# Side-chain swaps in a nanobody against a DUF952 protein

The site on this DUF952 domain-containing protein from Alphaproteobacteria poses a mixed chemical problem. Prolines, small nonpolar residues and a tyrosine lie among charged side chains, mostly on loops and helices, so a binder must cover greasy patches without burying unpaired charges. All structures and effects on binding described here are computed, not measured, and may be mistaken.

Target sequence: MTAVFKILSLDDWADARRAGVVAPAPIDVKDGCIHLSAEDQVLETARLHFAGRDDLVAVEFAAEDFGDALKWEASRGGALFPHLYAPLPASKAIRARRLSRRISGRYELGEVVS

Starting nanobody (VHH): QVQLVESGGGSVQAGGSLRLSCVASGDTSILQGRGWFRQAPGKEREGVAALRTSDGSTYYADSVKGRFTVSLDNAKNTVYLQMNSLKPEDTALYYCAASLLNSKRLLDDDLYAYWGQGTQVTVSA

Folding the sequences together gives this model.
């Protein structure tokens, strides 16, 4: 199983569970795919694009659940990032974990939330 | 959340016309694409026509080009499929669907988060 992650606010994750689908972020809408992170990418993504936020969760999914709709494509720095060309159902989430900020400002994965 | 309800299906003789309607309700401001799909018995569901809301681009299956037209009335939150010169092979259950992603590949049913229940179109020889 290959883990992929979506970073959301706590409120957006609660909304996704009620609606059944994760609402695409503005960049996801614009690019026509849902941007995800690999396990070794998620903390850097939080640092680069979500800095200063204390309301975040990383929601884990299995890449294998999406078949060919999940594509690994080059992004900044040349590394491959998982892009999902389909809706992201909340029911496929394996777990959601808080992204906690240390005093240094670095993110780490914290406690499991719903 | 978004609900989609199709209407306008029915029976018609070959060469005839029908207009399908799909009314969207709920948080329709988040929709980026509207599509029509169809499934005949024993066949896989296929994309028929779609419209991208960002620029109004339309997409058609080769089998319907020149005969079918998709359009959107934003004021009514309604997408239409005008079907002209109907053929028996157009007989199918027609679904409307809506996507949250601004994509050029809107005939791909994988992109669609919301689906209607379908409306039957039957074309007699």
């Amino acid at each position: 199983m290959t883990a992929v992650f979506k970073i959301l606010s706590l409120d957006d994750w609660a909304d996704a569970r009620r609606a059944g689908v994760v609402a695409p972020a503005p960049i996801d809408v614009k690019d026509g795919c849902i941007h995800l992170s690999a396990e070794d990418q998620v903390l850097e993504t939080a640092r680069l694009h979500f800095a200063g936020r204390d309301d975040l969760v990383a929601v884990e999914f299995a890449a294998e659940d999406f078949g060919d709709a999940l594509k690994w494509e080059a992004s900044r720095g040349g590394a491959l990032f998982p892009h999902l060309y389909a809706p992201l159902p909340a029911s496929k989430a394996i777990r959601a974990r808080r992204l906690s900020r240390r005093i240094s400002g670095r993110y780490e994965l914290g406690e499991v939330v719903s | 959340q978004v609900q989609l309800v199709e209407s306008g299906g029915g029976s018609v003789q070959a060469g005839g016309s029908l207009r399908l309607s799909c009314v969207a309700s709920g948080d329709t401001s988040i929709l980026q694409g509207r599509g029509w799909f169809r499934q005949a018995p024993g066949k896989e569901r296929e994309g028929v026509a779609a419209l991208r809301t960002s620029d109004g681009s339309t997409y058609y299956a080769d089998s319907v080009k020149g005969r079918f037209t998709v359009s959107l009335d934003n004021a009514k939150n309604t997408v239409y499929l005008q079907m002209n010169s109907l053929k028996p092979e157009d007989t199918a259950l027609y679904y409307c669907a809506a996507s949250l992603l601004n994509s050029k590949r809107l005939l791909d049913d994988d992109l669609y988060a919301y689906w209607g229940q379908g409306t039957q179109v039957t074309v007699s020889a």

Numbering is sequential along each chain, not by an antibody scheme. Every swap is in the binder, and each variant is made from, and compared with, the running best.

At the start, binder CDR3 supplies most of the interface, reaching target P24, V29, G32, C33, Y85 and P87. Binder Q32 in CDR1 also meets target V29, and framework Q1 rests on target A19.

## 1. S103I

Binder S103, in CDR3, only grazes target G32. Swapping it for isoleucine is expected to reduce affinity sharply. The variant has no reliable pose, perhaps because a bulky, branched side chain fits poorly so near the target backbone.

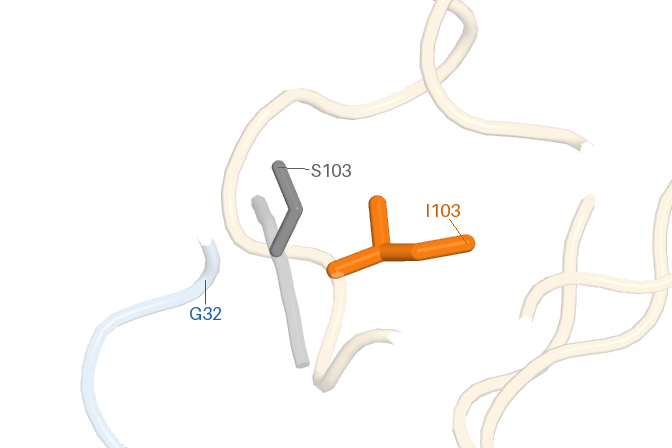
S103I near target G32, with the old side chain gray, the new one orange and target residues blue. The close-ups each come from a single predicted structure, whose polar contacts are dashed; some don't hold up in repeat predictions, and the text doesn't count them.

## 2. L100V, S103N, D110R, L111F

In CDR3, L100 rests on target P24 and L111 on target Y85, while S103 brushes target G32 and D110 skims target Y85, A86 and P87. A large drop in affinity is expected. The binder cannot be placed with confidence; reshaping both leucines may spoil the fit, but no swap is isolated.

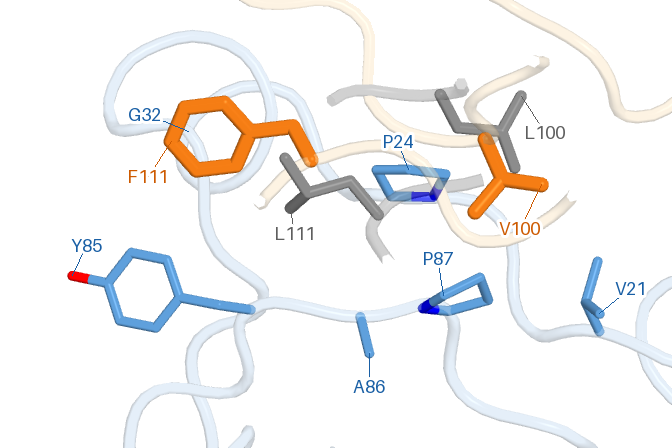
L111F and L100V with target P24, Y85 and P87.

## 3. N102L, R105M, D110N, Y114P

Binder N102 lies against target V29 and shares a backbone hydrogen bond with it. R105 sits near the like-charged target K71, and D110 and Y114 lightly touch target Y85 and V21, respectively. Together the swaps are expected to reduce affinity greatly, and no dependable pose emerges. Proline restricts the backbone and could distort CDR3, though any of the swaps may contribute.

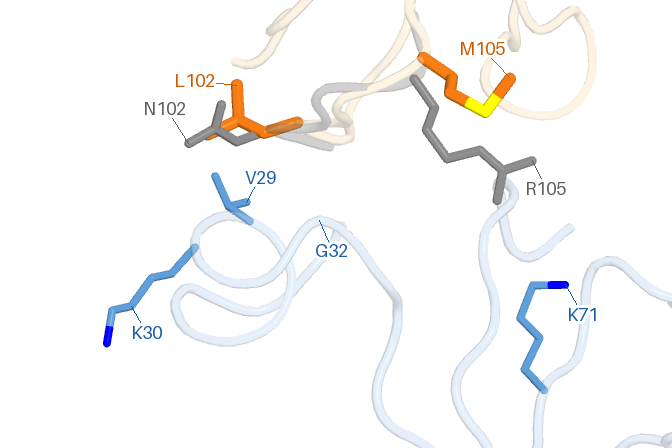
N102L and R105M with target V29, K30 and K71.

## 4. D110S, Y112R

Both CDR3 residues are peripheral, with D110 skimming target Y85 to P87 and Y112 grazing target P87. Affinity is expected to fall steeply, and the pose is uncertain. Such light contacts hardly explain the loss; the tyrosine may help support the binder's own loop.

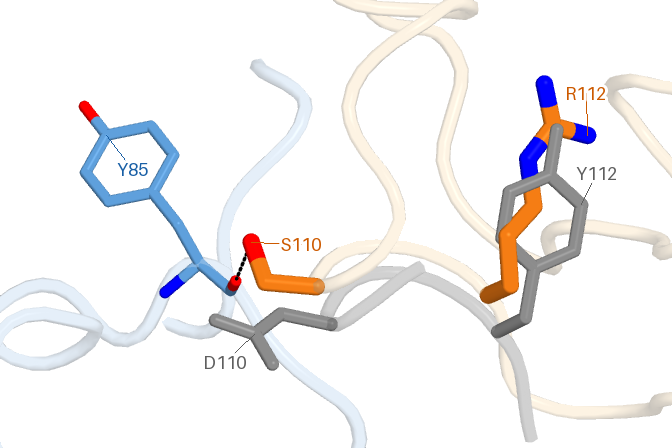
D110S and Y112R with target Y85.

## 5. Y112G, A113S

Binder A113 sits against target P87, which Y112 just reaches. This pair is expected to reduce affinity severely. No convincing complex forms, possibly because glycine loosens the loop or because a hydroxyl suits the proline ring less than a methyl does.

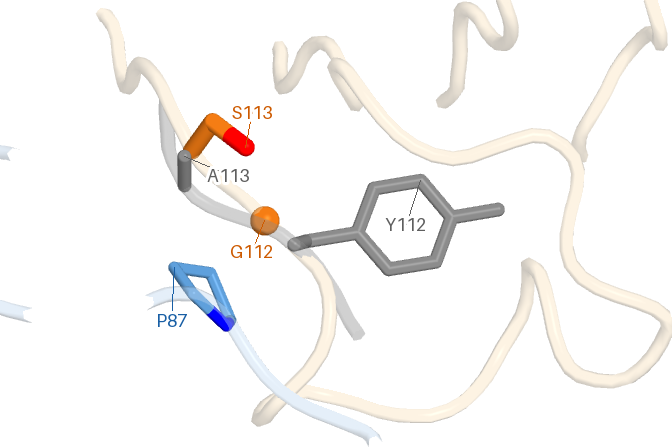
A113S and Y112G with target P87.

## 6. L100A, L101I, L111S, Y114H

Binder L100 and L101 share target P24, and L101 extends to target G32 and C33. L111 meets target Y85, and Y114 brushes target V21. The expected result is much lower affinity, without a trustworthy pose. Alanine and serine remove considerable nonpolar surface, a plausible but unisolated cause.

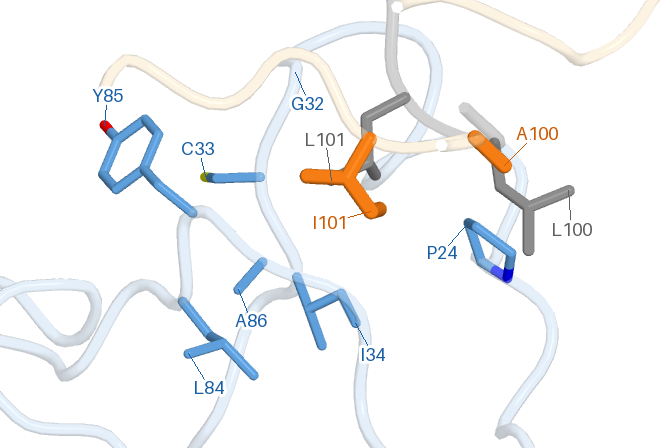
L101I and L100A with target P24, G32 and C33.

## 7. Q32N, L101I

Binder Q32 leans on target V29, and L101 lies across target P24, G32 and C33. Although conservative, these swaps are expected to reduce affinity markedly. The pose becomes unreliable, suggesting that the shorter amide, the relocated branch or both disturb a close fit.

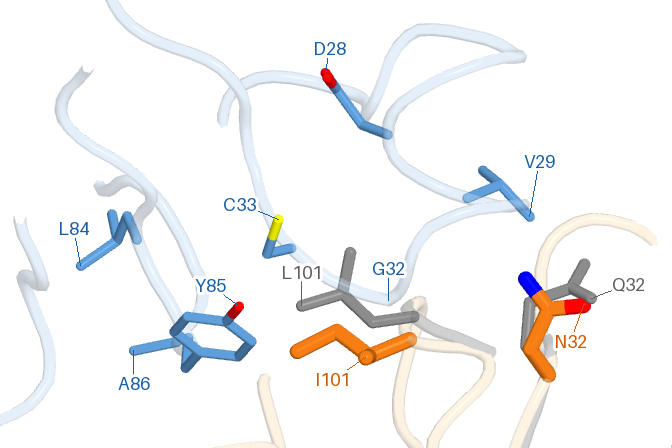
L101I and Q32N, laid onto the earlier design's pose, with target V29, G32 and C33.

## 8. D109S

Binder D109, in CDR3, has no persistent contact with the target. Serine here is expected to enhance affinity, and the variant becomes the running best. S109 makes no lasting contact either, so the effect is presumably indirect. Removing a charge from the acidic run at binder positions 108 to 110 may ease repulsion within the loop or with the target.

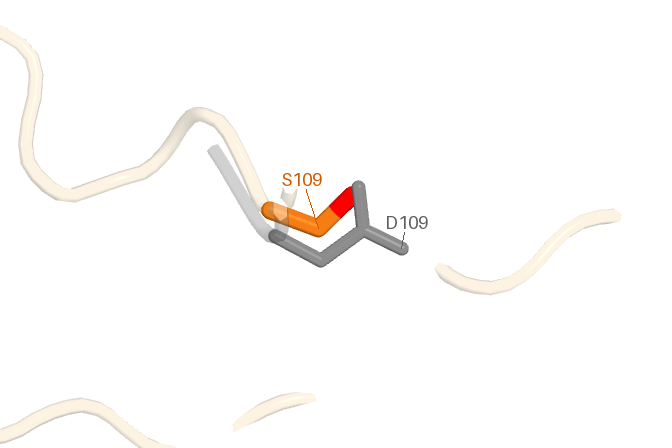
D109S, with no target residue close enough to be drawn.

## 9. N102L, S103G, R105W, Y112M

Binder N102 holds the backbone bond to target V29, while S103 and Y112 graze target G32 and P87, respectively. R105, still near target K71, now also rests on target Y85. The set is expected to reduce affinity heavily and yields no credible pose. Tryptophan's bulk or glycine's flexibility could be responsible, as could leucine at 102, which also appears in variant 3.

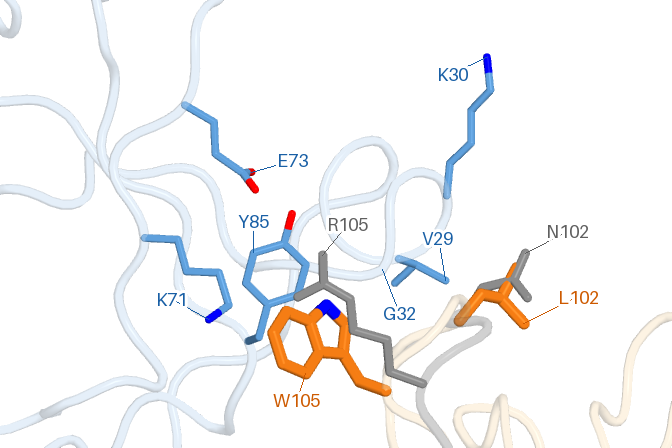
N102L and R105W, laid onto the earlier design's pose, with target V29, K71 and Y85.

## 10. L100F

Binder L100 covers target P24. With phenylalanine in its place, affinity is expected to drop substantially, and the binder's position is unresolved. Aromatic rings often stack well on proline, so shape, more than hydrophobicity, probably limits this position.

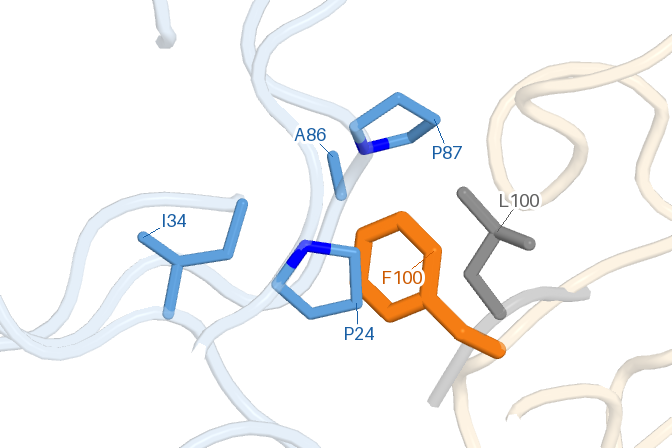
L100F with target P24, I34, A86 and P87.

## 11. L100D, L101M

These adjacent binder leucines cover target P24, with L101 also on target G32 and C33. A major reduction in affinity is expected, and no firm pose is found. Burying aspartate against a proline is likely costly, although methionine's share is unknown.

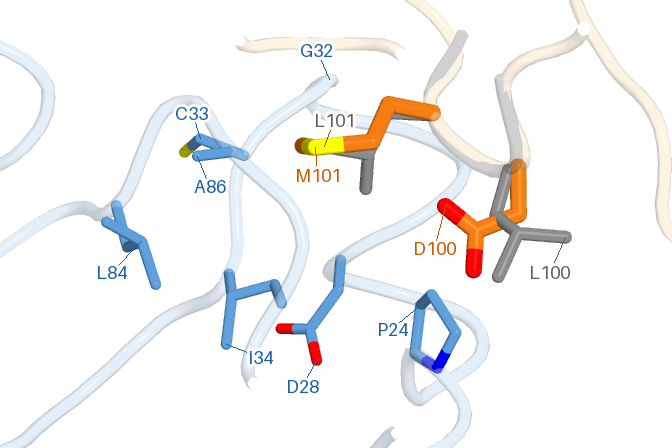
L101M and L100D, laid onto the earlier design's pose, with target P24, G32 and C33.

## 12. R105M, L111V

Binder R105 and L111 both contact target Y85, the arginine lying close to target K71. The pair is expected to enhance affinity, and both swaps join D109S in the running best.

M105 keeps the tyrosine contact without the positive charge. The smaller V111 only skims target Y85, A86 and P87, while binder L101 gains contact with target A86. Relief of repulsion and a closer seating of the loop are both plausible, but the swaps cannot be credited separately. R105M did not rescue variant 3.

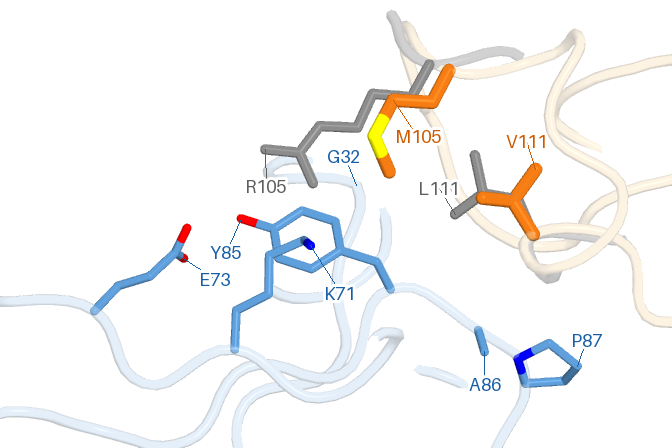
L111V and R105M with target K71, Y85, A86 and P87.

## 13. N102D

Binder N102 lies against target V29, and their backbones are hydrogen bonded. Exchanging its amide for a carboxylate is expected to reduce affinity drastically. The pose shifts, and D102 has no stable target contact. In this sequence, the added charge may be unwelcome near target D28 and D31.

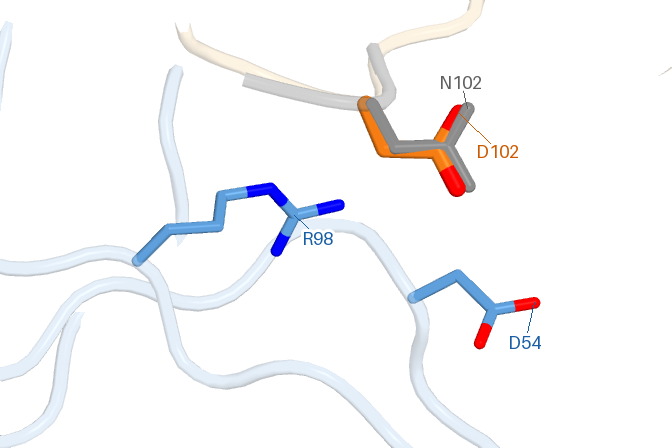
N102D, with the old binder laid onto the new pose, and target D54 and R98.

## 14. L101N, Y112L

Binder L101 now spans target P24, G32, C33 and A86, while Y112 grazes target P87. These swaps are expected to reduce affinity by a wide margin. The pose is indeterminate; a polar amide probably covers this patch poorly, though losing the tyrosine may also matter.

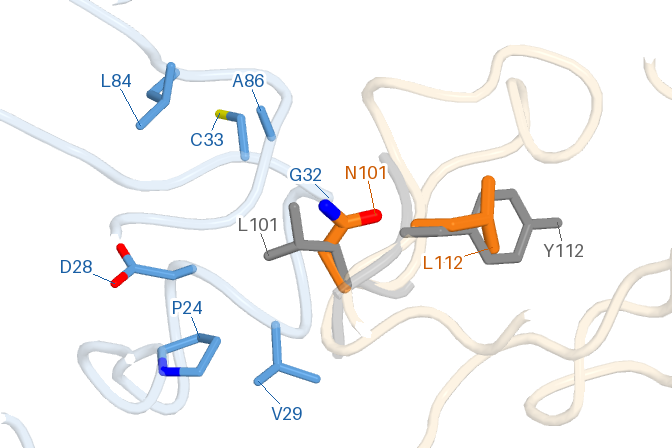
L101N and Y112L, laid onto the earlier design's pose, with target P24, G32, C33 and A86.

## 15. S29L, I30S, N102D, D110R

Binder S29 and I30, in CDR1, have no lasting target contacts. N102 holds target V29, and D110 skims target A69, Y85, A86 and P87. The combination is expected to enhance affinity, and all four swaps enter the running best.

R110 forms a salt bridge with target D68. D102 keeps the backbone bond to target V29 but no longer nestles against it, and binder L29 and S30 stay clear of the target. The salt bridge is the likeliest source of the gain, and the charge reversal may offset the aspartate that was so costly alone. Context matters, however, since D110R also appears in variant 2.

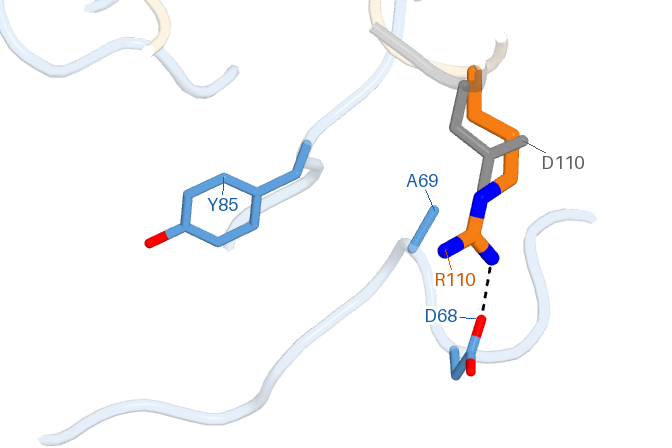
D110R with target D68, A69 and Y85.

## 16. T53I

Binder T53, in CDR2, makes no sustained contact with the target. Isoleucine is expected to leave affinity essentially unchanged and is not kept. It also stays off the interface, so its added nonpolar surface apparently has nothing to cover.

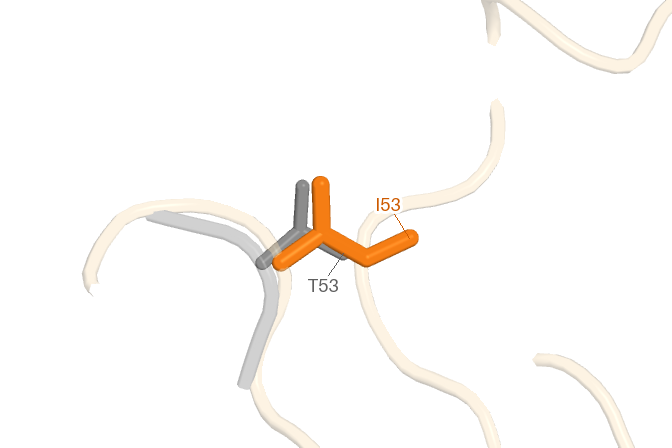
T53I, with no target residue near enough to be drawn.

## 17. S57K, S99N, S109D, R110I

Binder S57 in CDR2 and S99 and S109 in CDR3 lack stable target contacts, whereas R110 pairs with target D68. The swaps are expected to reduce affinity.

I110 trades the salt bridge for contact with target A69, and K57, N99 and D109 make no lasting contacts. Binder L101 gains target I34 but loses target A86, and M105 leaves target Y85. Losing the ion pair and restoring the acid at 109 probably both contribute.

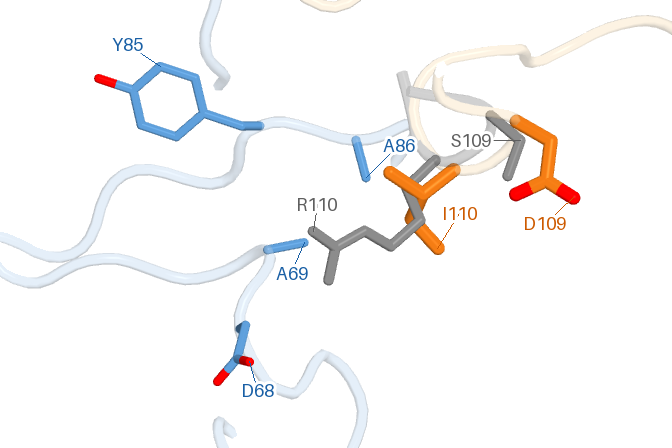
R110I and S109D with target D68, A69, Y85 and A86.

## 18. D102Y

Binder D102 is hydrogen bonded to target V29 through the backbone. Tyrosine here is expected to reduce affinity strongly. The bond survives and the ring meets target K30, but binder L101 loses target A86 and M105 loses target Y85. The larger side chain may lever the loop away from these residues.

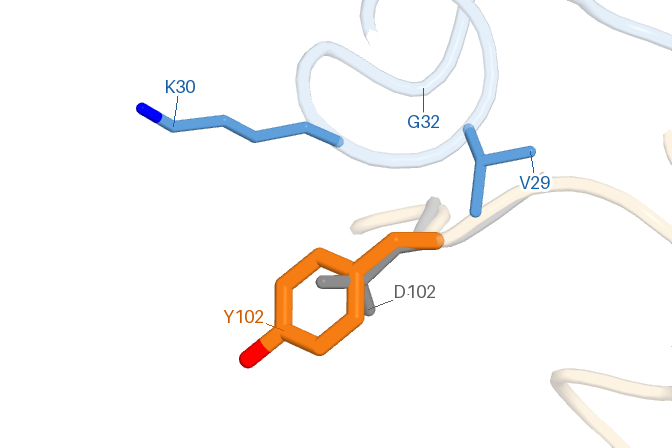
D102Y with target V29, K30 and G32.

## What this target wants from a binder

The best design overall is variant 15, which carries S29L, I30S, N102D, R105M, D109S, D110R and L111V. Its modelled interface is confident, and its expected affinity is far above that of the start.

Final sequence: QVQLVESGGGSVQAGGSLRLSCVASGDTLSLQGRGWFRQAPGKEREGVAALRTSDGSTYYADSVKGRFTVSLDNAKNTVYLQMNSLKPEDTALYYCAASLLDSKMLLDSRVYAYWGQGTQVTVSA

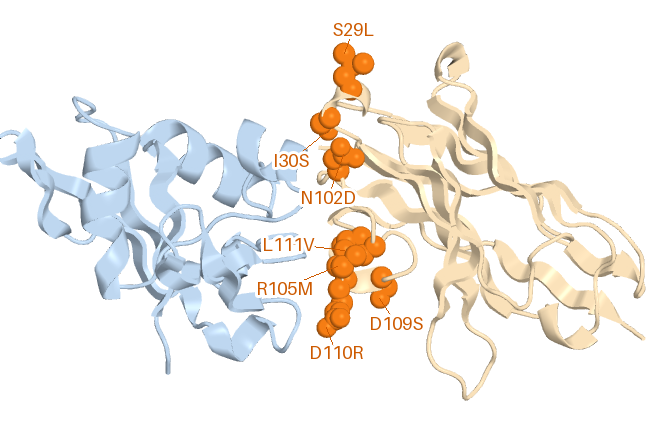
The final complex, with the target pale blue, the binder pale orange and side chains that differ from the start as orange spheres.

The predictions favor a CDR3 with leucines at 100 and 101, the first on target P24 and the second spanning target P24, D28, G32, C33 and A86. They favor a compact residue at binder position 102, bonded through its backbone to target V29: asparagine, or aspartate in the context of variant 15. Around this core, they favor methionine at 105 on target Y85, a neutral serine at 109 and arginine at 110 paired with target D68, although only the serine's benefit is isolated. Binder A113 on target P87, Q32 on target V29 and Q1 on target A19 complete the interface.

The predictions disfavor phenylalanine at binder position 100, tyrosine at 102, isoleucine at 103 and N102D made alone. Every variant that alters L100, L101 or Y112 fares much worse, mostly alongside other swaps, so these residues are best preserved while charge is tuned around them.